# Design review of a nanobody against KinN

The starting design was a 119-residue nanobody that sat against the bacterial protein KinN using all three CDRs and part of its framework.

Target sequence: MTWTTERVEGADLDLEAVLDVYRSSGLGERRPIEDVERFAAMVRNANLVVVARDAEGRLIGIARSISDFSYATYLSDIAVSGDYQRSGIGRALIDATQKEAPQAKIILLSAPAAVEYYPHIGFTQHNSAWVLNP

Starting nanobody: QVQLQESGGGLVQAGGSLRLSCAASGSTFSIISVGWYRQAPGKLRELVAAITDDDRTNYADSVKGRFTISRDNAKNTVYLQMNSLKAEDTAVYYCNAITQIRSKYESYWGQGTQVTVSS

Modelled complex:
Amino acid sequence: MTWTTERVEGADLDLEAVLDVYRSSGLGERRPIEDVERFAAMVRNANLVVVARDAEGRLIGIARSISDFSYATYLSDIAVSGDYQRSGIGRALIDATQKEAPQAKIILLSAPAAVEYYPHIGFTQHNSAWVLNP
Amino acid sequence: QVQLQESGGGLVQAGGSLRLSCAASGSTFSIISVGWYRQAPGKLRELVAAITDDDRTNYADSVKGRFTISRDNAKNTVYLQMNSLKAEDTAVYYCNAITQIRSKYESYWGQGTQVTVSS
């Protein structure tokens, strides 16, 4: 299956296409996708967004990050369409995110079930993370 | 559901070699990565090596150049070839498989196999 990655501006994305990826990947179950204005703001305001597209240009993956491009990149969301699971797209989206800000460390908060996956792909678990809930 | 069975552990002299096997059964098509971990008495469990379903590998610094992880999809088995073994490699070695269906991950562990390196 042929696909490519590219950095895009979140504001330029077709919001329905992004929603389709969130739904198909299952990530939508853990994001406020039914609050369209809030979801649109999440996509619009992220400043490091990388997508994957198939040969027809259809959106099949997204990595949505907030970054200063120098020290820290917070990878908030990574989603791959259900039809393309286990194709390496998720790892490619991470690689492309890193290439856009190669001096910045990538930080994420994984779902509990994914906590043991990220070490397999080279992440180091950080035990000093703190979260203030709204 | 995935079940993992480790094998290949044992007693070996320093400088020797062992090959560990992690055989997977059940819903193996959903496995996206397998890691080998080890835990020595009184120490935290640590990742030794991992391999993804597109053959990306990751190794702990302490084993680079001595250990090699590989997989055989036809047998649903991941191997850890351990060369130039040292006393500090003595530990229980555990296989860990990660499955993903959509954005839902699950983690499965084997029961472990003992590796003892005598000097």
């Amino acid at each position: 299956m042929t696909w490519t990655t590219e950095r895009v501006e979140g504001a330029d994305l077709d919001l329905e296409a992004v929603l389709d990826v969130y739904r198909s990947s299952g990530l939508g179950e853990r994001r406020p996708i039914e609050d369209v204005e809030r979801f649109a703001a999440m996509v619009r305001n992220a400043n490091l967004v990388v997508v994957a597209r198939d040969a027809e240009g259809r959106l099949i993956g997204i990595a949505r990050s907030i970054s200063d491009f120098s020290y820290a990149t917070y990878l908030s969301d990574i989603a791959v369409s259900g039809d393309y699971q286990r194709s390496g797209i998720g790892r490619a989206l991470i690689d492309a995110t890193q290439k856009e800000a190669p001096q910045a460390k990538i930080i994420l908060l994984s779902a509990p079930a994914a906590v043991e996956y990220y070490p397999h792909i080279g992440f180091t678990q950080h035990n000093s993370a703190w979260v203030l809930n709204p | 559901q995935v079940q993992l069975q480790e094998s290949g552990g044992g007693l070996v002299q320093a400088g020797g070699s062992l090959r560990l096997s992690c055989a997977a059964s059940g819903s193996t098509f959903s496995i996206i990565s397998v890691g080998w971990y080890r835990q020595a008495p009184g120490k935290l469990r640590e990742l030794v090596a991992a391999i993804t379903d597109d053959d990306r590998t990751n190794y702990a610094d302490s084993v680079k150049g001595r250990f090699t992880i590989s997989r055989d999809n036809a047998k649903n088995t991941v191997y850890l070839q351990m060369n130039s073994l040292k006393a500090e490699d003595t530990a229980v070695y555990y296989c860990n498989a990660i499955t993903q269906i959509r954005s839902k991950y699950e983690s499965y562990w084997g029961q472990g196999t003992q590796v003892t390196v005598s000097s």

All structures and binding effects here were computed, not measured, and may be mistaken. Numbering runs sequentially along each chain and follows no antibody scheme.

The interface centred on the target's helical stretch from Glu116 to His120. Binder Ser33, Tyr37, Ala50, Asn96 and Ile98 surrounded target His120, while binder Ser107 and Trp109 hydrogen-bonded to target Glu116. CDR1 lay against target Arg86 and Tyr117, and CDR3 reached the region around target Gly26. In CDR2, Asp53 and Asp54 formed salt bridges with target Arg91.

1. The R56F+E106G variant was predicted to bind more avidly than the starting design. In CDR2, Arg56 had paired with target Asp95 but also placed its positive charge beside target Arg91. Phe56 gave up that salt bridge and rested against target Arg91 and Ile121. In CDR3, Glu106 had only grazed target Ala113, and Gly106 made no lasting contact. Among other shifts, binder Tyr37 gained a hydrogen bond to target His120, and binder Asp53 lost its salt bridge. Trading repulsion for aromatic packing plausibly helped, though neither swap was tested alone. Both were carried forward in the incumbent, the best design so far.

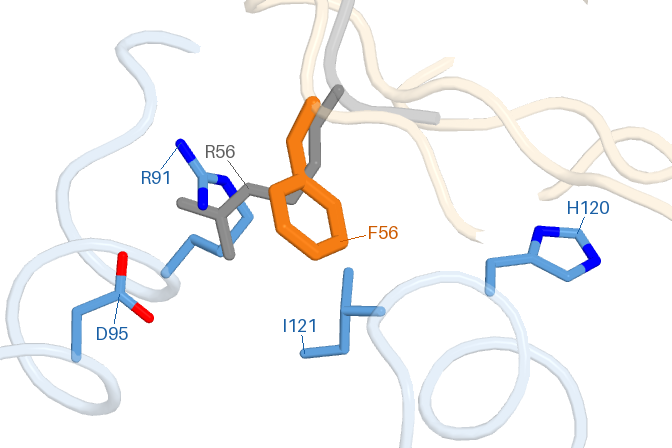
R56F is shown near target Arg91, Asp95 and Ile121, with the old side chain gray, the new one orange and target residues blue. In every panel, a dashed line is a polar contact in that particular model; the text counts only contacts that most of the models share.

2. F56D+S103N made predicted binding weaker than the incumbent's. Binder Asp56 formed a salt bridge with target Arg91 but lacked the ring's contact with target Ile121. In CDR3, Asn103 kept the serine's contact with target Gly26 and added Ser25, while binder Asn58 lost its hydrogen bond to the target backbone. A complementary charge may have been a poor substitute for nonpolar packing at position 56.

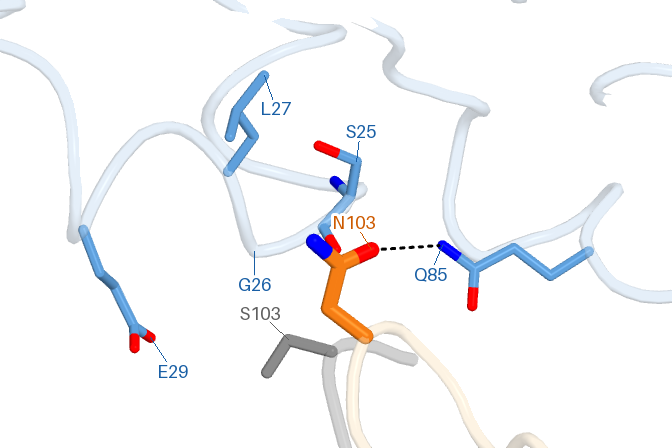
S103N is shown with target Ser25, Gly26, Leu27, Glu29 and Gln85.

3. The F56G+S103G swaps reduced predicted affinity. Without a side chain, binder Gly56 hardly reached target Arg91 and lost Ile121. Binder Gly103 exchanged contact with target Gly26 for a backbone hydrogen bond to target Gln85. Lost packing and the extra flexibility of glycine probably outweighed any new polar contacts, and the incumbent stayed.

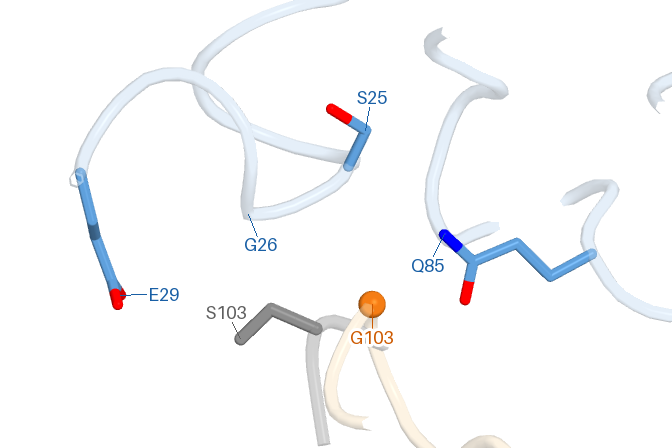
S103G is shown with target Ser25, Gly26, Glu29 and Gln85.

4. The N58D+Q100F variant was expected to bind far less avidly than the incumbent. In CDR2, Asn58 had hydrogen-bonded to the backbone of target Pro119, while Gln100 in CDR3 had brushed target Gln85 and Arg86. The variant could not be placed reliably, so any explanation is tentative. Aspartate cannot donate a side-chain hydrogen bond to a backbone carbonyl, and the phenylalanine may also have lacked room.

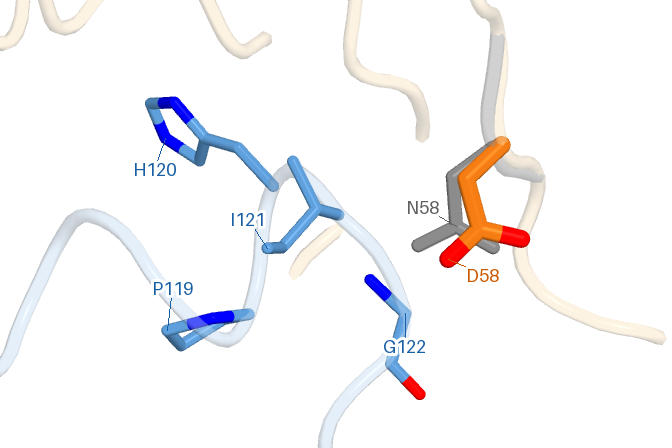
N58D is laid onto the incumbent's pose beside target Pro119, His120, Ile121 and Gly122.

5. D53Q+S103H left predicted binding about the same. Binder Asp53 had only skimmed target Arg86, whereas Gln53 lay against it and hydrogen-bonded to its backbone. Binder His103 kept the contact with target Gly26 and added a hydrogen bond to Glu29. These additions brought no clear benefit, perhaps because they merely replaced bonds to water. Neither swap was kept.

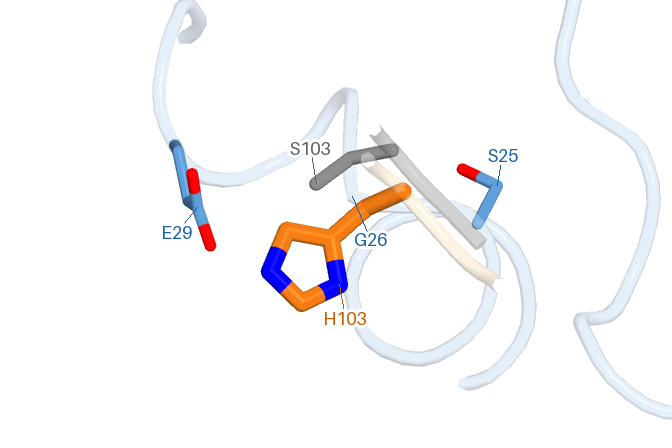
S103H is shown with target Ser25, Gly26 and Glu29.

6. The I32V+S33H swaps sharply reduced predicted affinity relative to the incumbent. In CDR1, Ile32 had rested against target Arg86 and Tyr117, and Ser33 had fitted against Tyr117 and His120, hydrogen-bonding to the latter. No dependable binding geometry emerged. A histidine may have crowded the space that suited serine, while the shorter valine may have loosened the neighbouring packing.

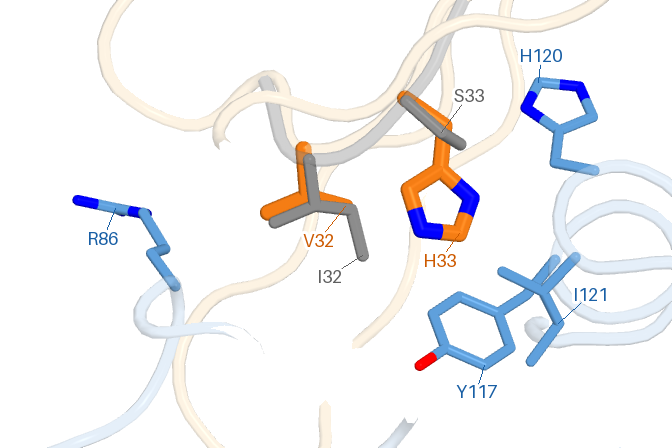
I32V+S33H is shown with target Arg86, Tyr117, His120 and Ile121.

7. The S30V+G35P variant was predicted to bind much less avidly than the incumbent. Binder Ser30 and Gly35 had made only glancing contact with target Arg86 and His120, respectively, and the variant's placement was uncertain. The contacts did not explain the loss. Proline might have distorted the strand at the end of CDR1, since it restricts the backbone and lacks an amide hydrogen.

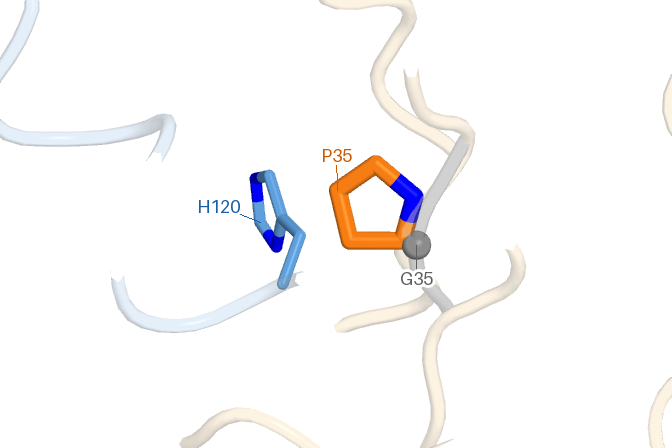
G35P is shown with target His120.

8. I98H+R102Q made computed binding far weaker, and the incumbent stayed. In CDR3, Ile98 had lain across target Glu116, Tyr117 and His120. Binder Arg102 had hydrogen-bonded to the backbone of target Ser24 and, through its own backbone, to target Gln85. The variant gave no trustworthy complex. A polar ring may have fitted poorly in the isoleucine's central position, although the second swap could have contributed.

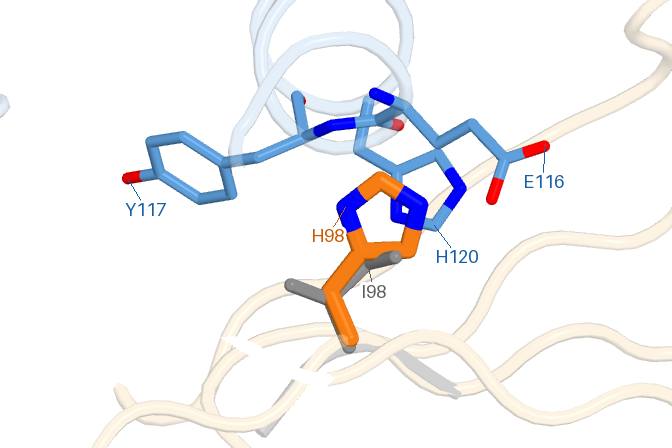
I98H is laid onto the incumbent's pose beside target Glu116, Tyr117 and His120.

9. The N58L+S107R swaps greatly reduced predicted affinity and were dropped. Binder Leu58 touched target His120 but could not keep the asparagine's hydrogen bond to the backbone of target Pro119. In CDR3, Arg107 replaced the serine's hydrogen bond to target Glu116 with a salt bridge, while binder Ile98 lost contact with target His120. Together with trial 4, this suggested that the Asn58 bond mattered, though the bulky arginine may also have disturbed the central packing.

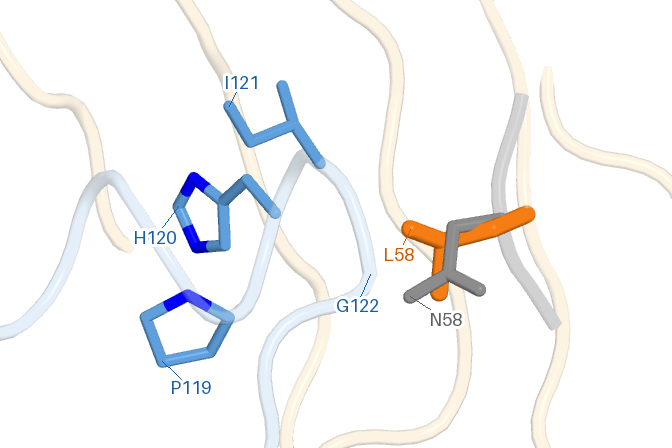
N58L is shown with target Pro119, His120, Ile121 and Gly122.

10. The I32L+R102I variant was expected to bind more avidly than the incumbent. Binder Leu32 kept the isoleucine's contacts with target Arg86 and Tyr117. Binder Ile102 gave up the arginine's bond to target Ser24, settled against target Gly82 and retained the backbone hydrogen bond to Gln85. Framework Trp109 no longer packed against target Glu116. A closer nonpolar fit at either swapped position could account for the gain. Both swaps passed into the new incumbent.

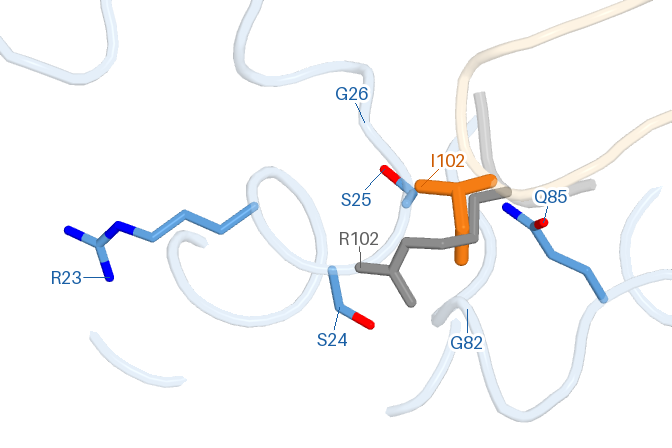
R102I is shown with target Arg23 to Gly26, Gly82 and Gln85.

11. S30G+F56R made predicted binding much weaker than the new incumbent's. Binder Gly30, like the serine, scarcely met target Arg86. Restoring binder Arg56 recovered the salt bridge to target Asp95, but also brought back the like charge beside Arg91 and removed the contact with Ile121. Binder Asp54 lost its own salt bridge to target Arg91. This supported the reading of trial 1, although the glycine may have added a cost.

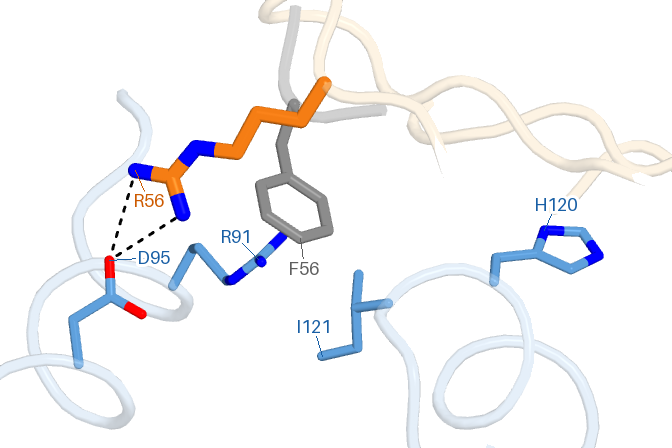
F56R is shown with target Arg91, Asp95, His120 and Ile121.

12. The S33T+S103G swaps reduced computed affinity and were not kept. Binder Thr33 preserved the serine's contacts with target Tyr117 and His120, including the hydrogen bond. Binder Gly103 lost the serine's contacts with target Gly26 and Glu29 and made backbone hydrogen bonds to target Ser25 and Gln85. The contacts left the cause unclear. Either threonine's extra methyl group or a looser CDR3 could have been responsible.

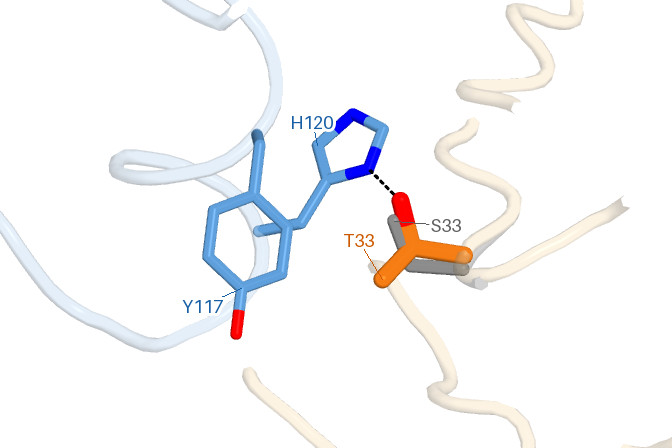
S33T is shown with target Tyr117 and His120.

13. The D53Y+F56I variant was predicted to bind far less avidly than the incumbent. Binder Asp53 had leaned on target Arg86, and Phe56 on target Arg91 and Ile121. No reliable arrangement was found for the variant. Branched isoleucine may not have reproduced the reach of a flat ring, or tyrosine may have been too large at a position where glutamine had seemed tolerable.

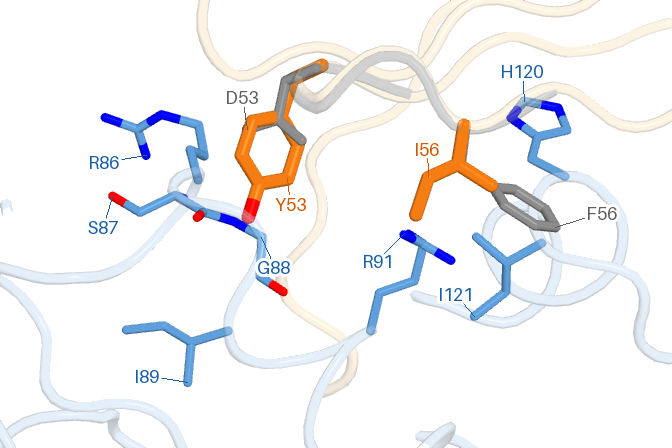
D53Y+F56I is laid onto the incumbent's pose near target Arg86, Gly88, Arg91 and Ile121.

14. I31Y+D54L made modelled binding far weaker than the incumbent's. In CDR1, Ile31 had been at the fringe of target Arg86, whereas Asp54 in CDR2 had touched target Gly88 and formed a salt bridge with Arg91. The new contacts could not be established with confidence. Leucine cannot supply that charge pairing, which is a plausible cause, but the tyrosine's bulk could not be excluded.

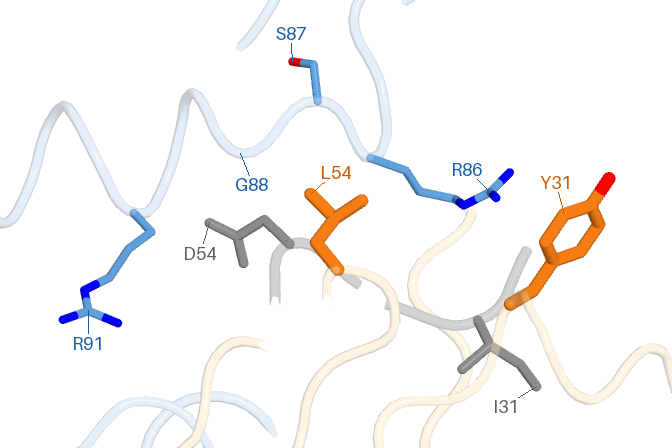
I31Y+D54L is shown with target Arg86, Ser87, Gly88 and Arg91.

15. The T52Y+D54E swaps reduced predicted affinity relative to the incumbent. Binder Thr52 had made little contact, while Tyr52 pressed against target Arg91, His120 and Ile121. However, binder Glu54 lay against target Ser87 without the aspartate's salt bridge, and binder Phe56 lost target Ile121. The larger side chains appeared to displace useful contacts, even though the negative charge was retained.

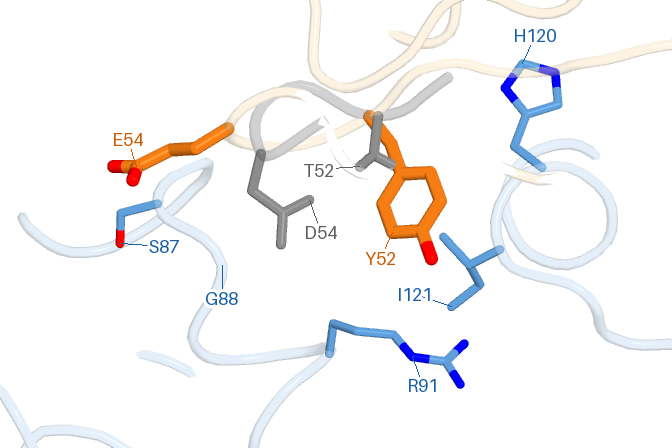
T52Y+D54E is shown with target Ser87, Gly88, Arg91, His120 and Ile121.

The best design overall came from trial 10 and carried I32L+R56F+R102I+E106G. It was predicted to bind better than the starting nanobody, and its interface was modelled with confidence.

Final nanobody: QVQLQESGGGLVQAGGSLRLSCAASGSTFSILSVGWYRQAPGKLRELVAAITDDDFTNYADSVKGRFTISRDNAKNTVYLQMNSLKAEDTAVYYCNAITQIISKYGSYWGQGTQVTVSS

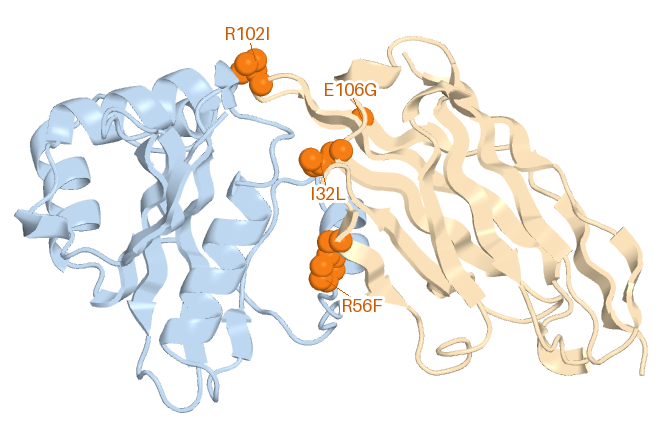
The final complex is shown with the target pale blue, the binder pale orange and the side chains changed by I32L+R56F+R102I+E106G as orange spheres.

Because the swaps came in pairs, preferences at single positions remain inferences. Around target Glu116 to His120, the predictions favored a binder with small, polar Ser33, nonpolar Leu32 and Ile98, and hydrogen bonds from Asn58 and Ser107. Binder Tyr37 and Asn96 also bonded to target His120 but were never varied. At target Arg91, they favored the short acid Asp54 alongside aromatic Phe56, which also reached target Ile121. Nonpolar Ile102 suited the patch at target Gly82, while extra hydrogen bonds from binder positions 53 and 103 offered no clear gain. The predictions disfavored variants with a charge or no ring at binder position 56, added bulk at 33, proline at 35, a polar ring at 98, or replacements for Asp54 and Asn58.